User: What chemical problem does this site on the Rhizobiaceae plasmid stabilization protein pose for an antibody Fv?

Target: MKVRFSDRALAYLRSEQAYLARFDRRAARATARQIRKAAEIIAEYPQAGQTVPMIPGVRRYVSAPYIIDYIETGGAIVVLAIRHGRQSPRVPDQDDALPDTFET

Starting design: VH: QVQLVQSGAEVKKPGASVKVSCKASGYTFTWYLIHWVRQAPGQGLEWIGYILPRYAYTYYNQKFKNRVTMTRDTSTSTAYMELSRLRSEDTAVYYCARGYINLVNGLEWFDIWGQGTTLTVSS VL: DIQMTQSPSSLSASVGDRVTITCKASQSLIKNGNNFLNWYQQKPGKAPKLLIYAASTLASGVPSRFSGSGSGTDFTLTISPVQAEDFATYYCQQSLSNPITFGAGTKLELK

Folding the sequences together gives this model.
Amino acid sequence: MKVRFSDRALAYLRSEQAYLARFDRRAARATARQIRKAAEIIAEYPQAGQTVPMIPGVRRYVSAPYIIDYIETGGAIVVLAIRHGRQSPRVPDQDDALPDTFET
Amino acid sequence: QVQLVQSGAEVKKPGASVKVSCKASGYTFTWYLIHWVRQAPGQGLEWIGYILPRYAYTYYNQKFKNRVTMTRDTSTSTAYMELSRLRSEDTAVYYCARGYINLVNGLEWFDIWGQGTTLTVSS
Amino acid sequence: DIQMTQSPSSLSASVGDRVTITCKASQSLIKNGNNFLNWYQQKPGKAPKLLIYAASTLASGVPSRFSGSGSGTDFTLTISPVQAEDFATYYCQQSLSNPITFGAGTKLELK
Repeated sequence: MKVRFSDRALAYLRSEQAYLARFDRRAARATARQIRKAAEIIAEYPQAGQTVPMIPGVRRYVSAPYIIDYIETGGAIVVLAIRHGRQSPRVPDQDDALPDTFET
Repeated sequence: QVQLVQSGAEVKKPGASVKVSCKASGYTFTWYLIHWVRQAPGQGLEWIGYILPRYAYTYYNQKFKNRVTMTRDTSTSTAYMELSRLRSEDTAVYYCARGYINLVNGLEWFDIWGQGTTLTVSS
Repeated sequence: DIQMTQSPSSLSASVGDRVTITCKASQSLIKNGNNFLNWYQQKPGKAPKLLIYAASTLASGVPSRFSGSGSGTDFTLTISPVQAEDFATYYCQQSLSNPITFGAGTKLELK
């Protein structure tokens, strides 16, 4: 299945690789390979990630220490975001939060 | 109640741009795709593209690439579609629609539609 | 791109009639045993309204006189019996592959 990366995901990859390369170029290359392999697994097994309860259609795949948000739509996998797990817990925005009360 | 309310009718000259708004209410805006679809007078439905508001991710029909930009403001639960370098054939009613995706099987349909925004492009 | 061909382009019917509208896709719409085909109804001056998803499942609140059938490339919307409020234009839509595409529409008119 075809895999696309959002601009957000690509920007994170470039930033992470640039950061790692300042200290350990082997780690930077290994991270790129790890994310590519994760994308290949998602393309072969689109349901490999766990559902995100509050965002229908979006799944999360963990390739420690990285978390990959993706969706399958229109005949392709779209990697929506990549982040580092140790950057969690990030302050939830409205997009990630559960409602405090039921809507009536 | 779940609804999508669009901005009012627009009259533009060729070469101009238009920005149409689509305000969501009654549901969590960031949980669903917003699609844009247009309909020329007396014609069928034509898909323009979508935005996924949580991630600001967009996908455009290649027919409209380089002329369409979709954005959103999550604080006001509003999606926007801007169409530039307008031509007379862009005269149409423009709809926003909420896209639902089934988590298990990936089926997708448009369950809630805005009322439409009429665009007239004339010299 | 997946092309959607609807027929007829228009038809006339009386209240009480059985009406059949067809939709043909340029390639199969099946993925993992599901048909990625939807039907919408549109009345003049109004937005489209979802009638049927997954080829044959009625959307919430849609009367049982509407039914969808077919699989793969060939699909049918049936209205039986036709009611006064059913005179409208009907569109099929595939959601399998971007770009999302619609049929050209079938106008159902009062005879």

Model: The target's strands place hydrophobic I71, V78 and L80 among charged R4, D69 and E72, beside loops containing glycine. A binder has to cover nonpolar surface while leaving polar groups with partners or water. All structures and binding effects here are a model's predictions, plausible but unmeasured. Numbering is sequential along each chain.

User: Do heavy-chain Y55H and I101L loosen the hold on the target?

Model: Yes, the predicted hold is far weaker. Heavy-chain Y55 in CDR-H2 hydrogen-bonds to target D69 and rests against L80 and A81, while I101 in CDR-H3 meets target G57 and I71. The variant cannot be placed reliably, and neither mutation can be blamed alone.

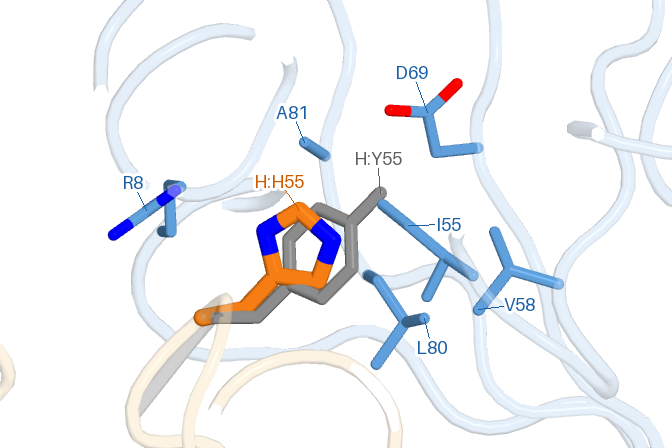
Heavy-chain Y55H is overlaid on the earlier pose, old side chain gray and new orange, with target residues including D69, L80 and A81 in blue. Here and below, any dashes link polar atoms that lie close in one sampled model; the text counts only contacts that most of the models share.

User: Explain what heavy-chain W31N and L52F do to binding.

Model: They greatly enhance predicted binding, and both are kept. In CDR-H1, N31 preserves the hydrogen bond to target M54's backbone, while neighbouring Y32 takes over contact with target P56. Heavy-chain L52 reaches only target L80, whereas F52 adds I55, V58 and I71. The ring probably fills this hydrophobic patch better, though its contribution is not isolated.

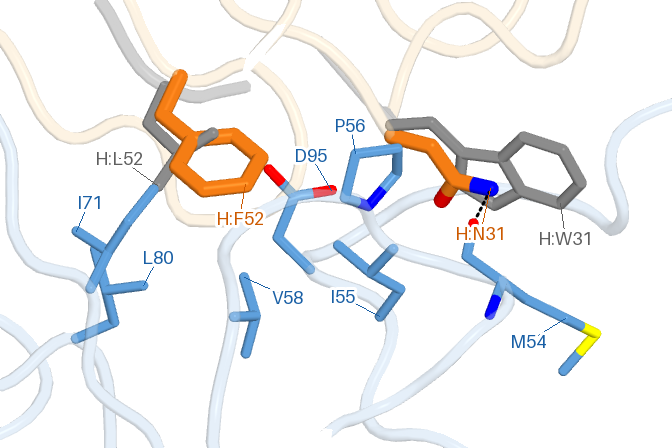
Heavy-chain W31N and L52F appear with target M54, I55, V58, I71 and L80.

User: Following light-chain K31R, L96H and S97T, how does the variant compare with the best design so far?

Model: It is predicted to bind comparably, so none is kept. In CDR-L1, R31 gives up lysine's salt bridge to target E72. In CDR-L3, H96 retains a backbone hydrogen bond to target G75, which needs no particular side chain, and position 97 stays peripheral.

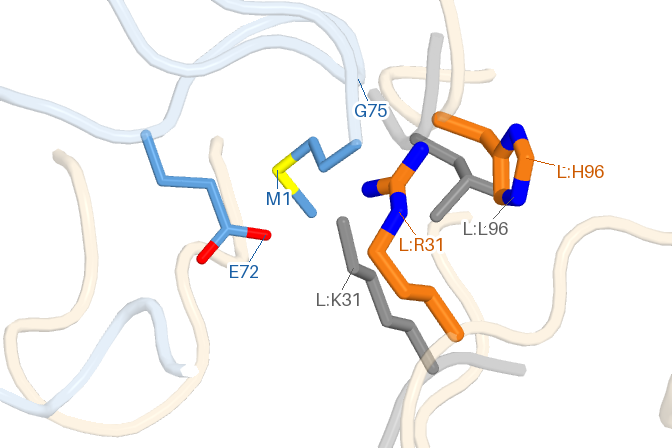
Light-chain K31R and L96H appear with target M1, E72 and G75.

User: Which way does affinity move with heavy-chain Y50W and R54Y?

Model: Sharply downward, in the prediction. In CDR-H2, Y50 lies against target T73 and R54 against target I55. Bulkier rings may fit poorly, but there is no dependable structure to confirm that.

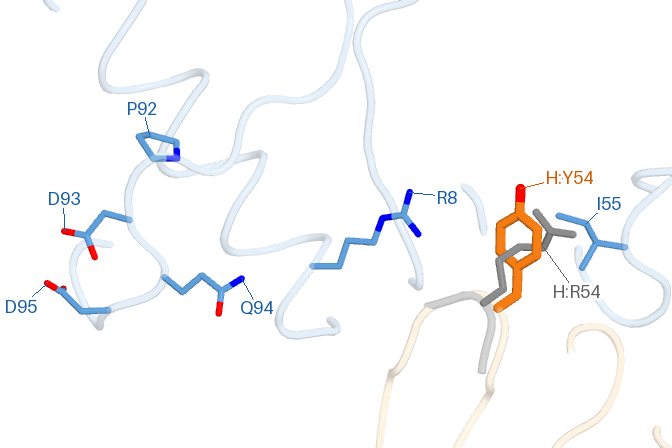
Heavy-chain R54Y appears with target R8 and I55.

User: Tell me what heavy-chain A56D and V104E do to affinity.

Model: They raise predicted affinity and are carried forward. Heavy-chain position 56 still makes no lasting contact, and E104 keeps its backbone hydrogen bond to target Q47. Heavy-chain L103 newly touches target T51, but the contacts do not clearly explain the gain.

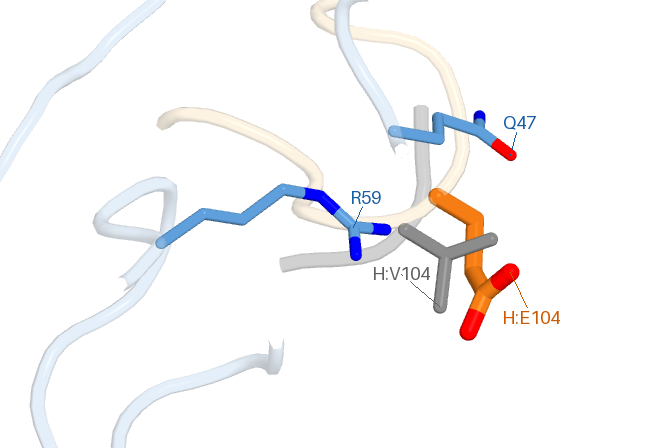
Heavy-chain V104E appears with target Q47 and R59.

User: Evaluate heavy-chain N31Y with Y57G: better, worse or equivalent?

Model: A far worse binder, as modelled, with no trustworthy placement. Glycine removes the CDR-H2 ring covering target S6, V78 and L80, a plausible cost. Tyrosine at heavy-chain 31 might also disturb contacts with target M54 and I55.

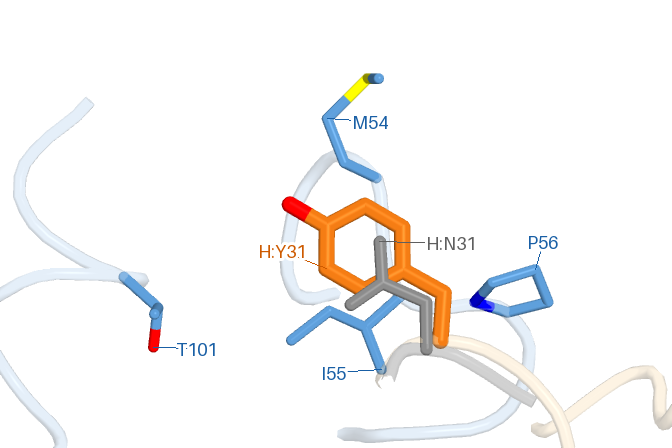
Heavy-chain N31Y is overlaid on the earlier pose beside target M54, I55 and P56.

User: Do heavy-chain L103D and E108D, with light-chain N98T, weaken the hold?

Model: No, the predicted hold becomes firmer, and all three are kept. In CDR-H3, D103 hydrogen-bonds to the backbone of target G57, where leucine only packs. Heavy-chain D108 loses glutamate's hydrogen bond to target T73, while heavy-chain Y59 gains one to target R4. Light-chain T98 preserves the backbone bond to target G74. The new bonds may outweigh the lost one.

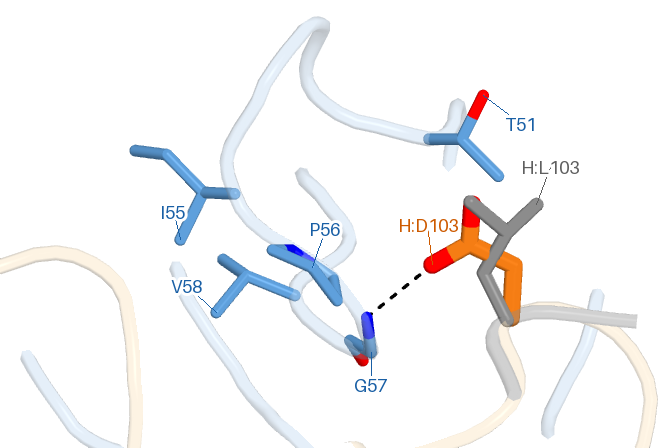
Heavy-chain L103D appears with target T51, P56 and G57.

User: Explain how heavy-chain Y55V and Y100L affect binding.

Model: They severely impair computed binding. Heavy-chain V55 still touches target L80 but loses D69 and A81, and L100 in CDR-H3 loses target P56. The binder shifts, and CDR-H1 lets go of target M54 through P56, suggesting that one or both tyrosines help position it.

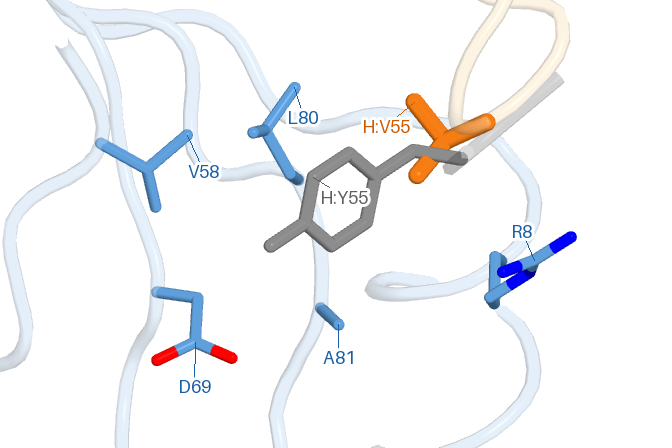
Heavy-chain Y55V appears with target D69, L80 and A81.

User: With heavy-chain F52W and light-chain K31Y and S97N, how does binding compare with the best design so far?

Model: It is predicted to be far worse, and the arrangement is uncertain. Tryptophan may be too large for phenylalanine's place against target V58, I71 and L80. Light-chain Y31 also cannot form a salt bridge with target E72, while light-chain S97 has little contact to lose.

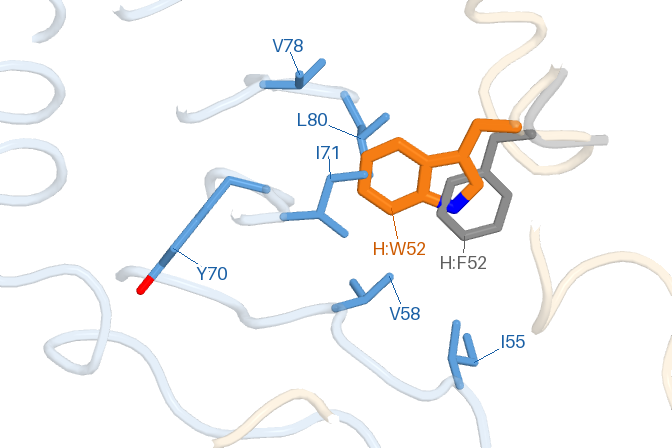
Heavy-chain F52W is overlaid on the earlier pose beside target V58, I71 and L80.

User: Where does affinity go with heavy-chain R54I, Y57S and G106I?

Model: Steeply downward, by prediction. Serine cannot match tyrosine's coverage of target S6, V78 and L80. The isoleucines replace an arginine lying against target I55 and a CDR-H3 glycine grazing target E72 and T73. Without a reliable structure, lost packing and crowding remain guesses.

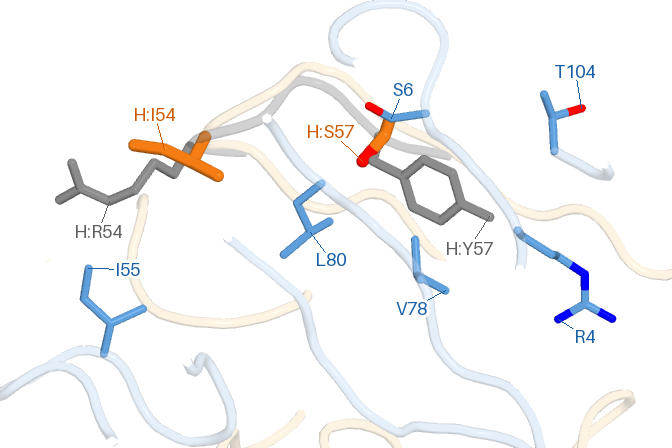
Heavy-chain Y57S and R54I are overlaid on the earlier pose beside target S6, I55, V78 and L80.

User: Tell me how heavy-chain R54I and light-chain K31L change affinity.

Model: They lower predicted affinity greatly. Heavy-chain I54 keeps its backbone bond to target R8 but loses I55, and light-chain L31 loses the salt bridge to target E72. New contacts elsewhere with target V58 and P56 do not compensate. The variant containing light-chain K31R tolerates losing that bridge, so suspicion leans toward heavy-chain R54I.

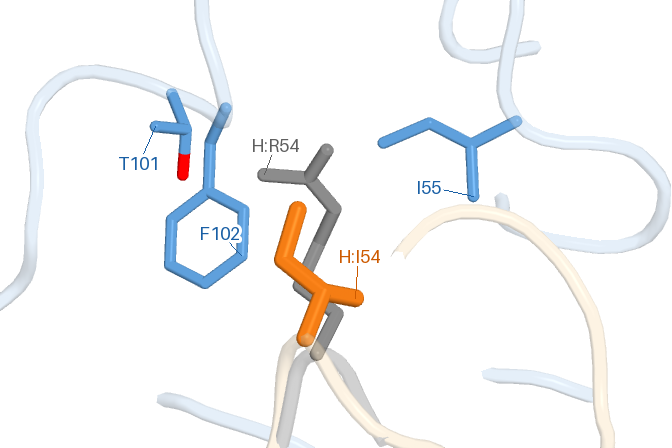
Heavy-chain R54I appears with target I55, T101 and F102.

User: Is the variant with heavy-chain Y59F and light-chain S97I better, worse or equivalent?

Model: About equivalent in predicted binding, so neither mutation is kept. In CDR-H2, F59 loses the hydrogen bond to target R4 but still rests against it, suggesting the hydroxyl is dispensable. Light-chain I97, like serine, only brushes target G74 and G75.

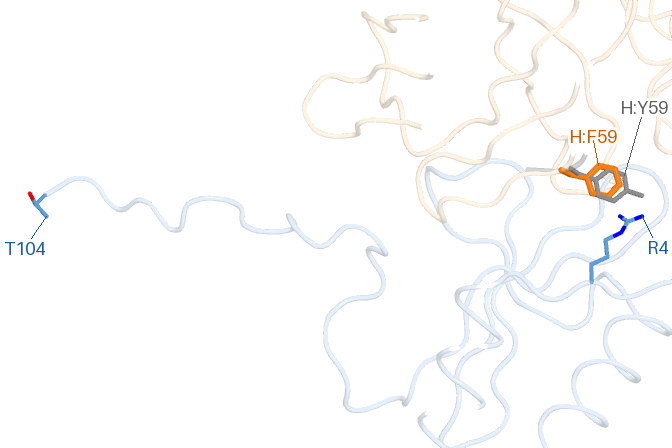
Heavy-chain Y59F appears with target R4 and T104.

User: Do heavy-chain R54H and Y57G reduce the hold?

Model: Yes, the expected hold is much reduced, and no convincing complex emerges. The ring over target V78 and L80 is again gone, and histidine may not reach target I55 as arginine does. Either could be responsible.

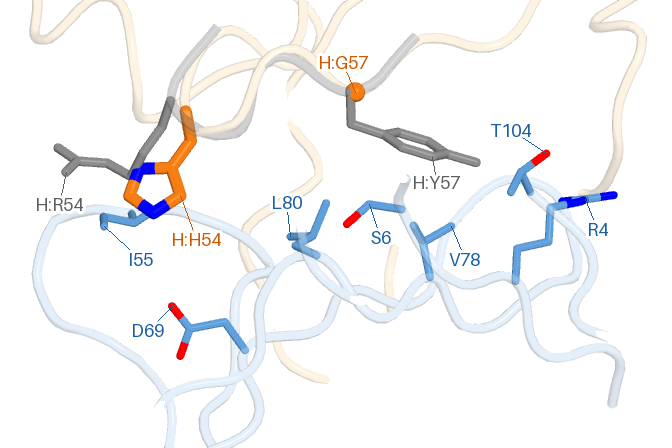
Heavy-chain Y57G and R54H are overlaid on the earlier pose beside target S6, I55, V78 and L80.

User: Explain the effect of heavy-chain Y50R and Y55H.

Model: They strongly impair modelled binding, leaving the new contacts unknown. Arginine replaces a ring lying against target T73 with a flexible, charged chain. Histidine is shorter than tyrosine and may fail to span target D69, L80 and A81, consistent with the other variants at heavy-chain 55.

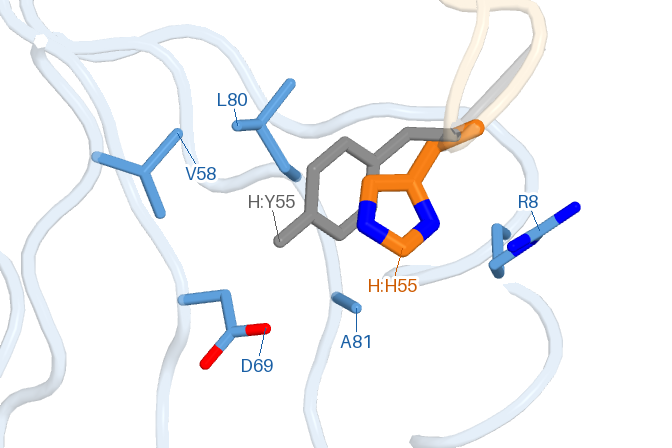
Heavy-chain Y55H is overlaid on the earlier pose beside target D69, L80 and A81.

User: After heavy-chain Y59P and light-chain L96Q, how does the variant compare with the best design so far?

Model: It is predicted to bind worse. Light-chain Q96 keeps the backbone bond to target G75, but heavy-chain P59 loses target R4. Heavy-chain F52 also loses target I71 and light-chain T98 loses target G74, although heavy-chain Y55 gains target V58. Proline seems the likelier cause, since it removes the aromatic ring and constrains the backbone.

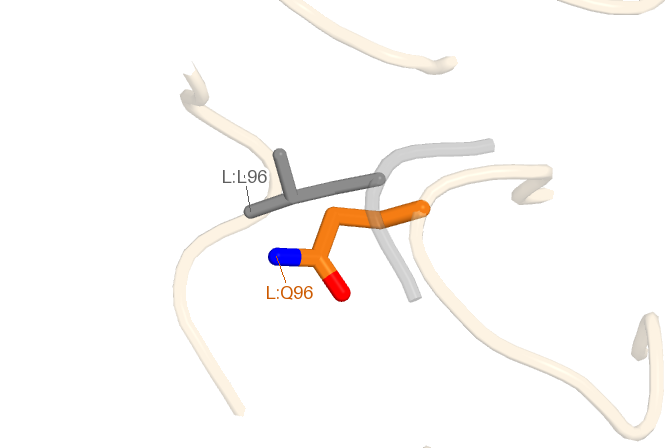
Light-chain L96Q appears with no target residue close enough to draw.

User: Which design ranks highest overall?

Model: The one combining heavy-chain W31N, L52F, A56D, L103D, V104E and E108D with light-chain N98T. It is predicted to bind far better than the start, with a confidently modelled interface.

Final design: VH: QVQLVQSGAEVKKPGASVKVSCKASGYTFTNYLIHWVRQAPGQGLEWIGYIFPRYDYTYYNQKFKNRVTMTRDTSTSTAYMELSRLRSEDTAVYYCARGYINDENGLDWFDIWGQGTTLTVSS VL: DIQMTQSPSSLSASVGDRVTITCKASQSLIKNGNNFLNWYQQKPGKAPKLLIYAASTLASGVPSRFSGSGSGTDFTLTISPVQAEDFATYYCQQSLSTPITFGAGTKLELK

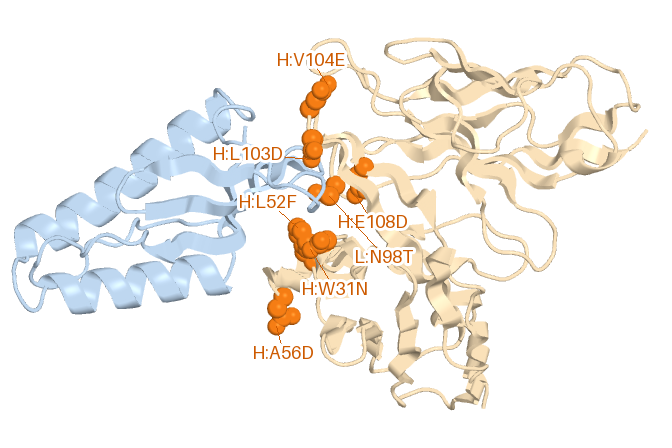
The whole final complex shows the target in pale blue and the binder in pale orange, with side chains that differ from the start as orange spheres.

User: What does this target want from a binder?

Model: The predictions favor an aromatic CDR-H2 over the target's strands: phenylalanine at heavy-chain 52 against target V58, I71 and L80, tyrosine at heavy-chain 55 bonding to target D69, and tyrosine at heavy-chain 57 covering target V78. They also favor retaining heavy-chain Y50, R54 and Y100, with tyrosine or phenylalanine at heavy-chain 59 against target R4.

Around that core, they favor small polar residues, heavy-chain N31 and D103, bonding to the target's loop backbone, and they accommodate acids at heavy-chain 56 and 104. CDR-L3 bonds through its backbone and appears more permissive.

They argue against shrinking the rings at heavy-chain 55 and 57, or placing tryptophan at 50 or 52 or proline at 59. Because every variant combines mutations, each of these preferences is an inference.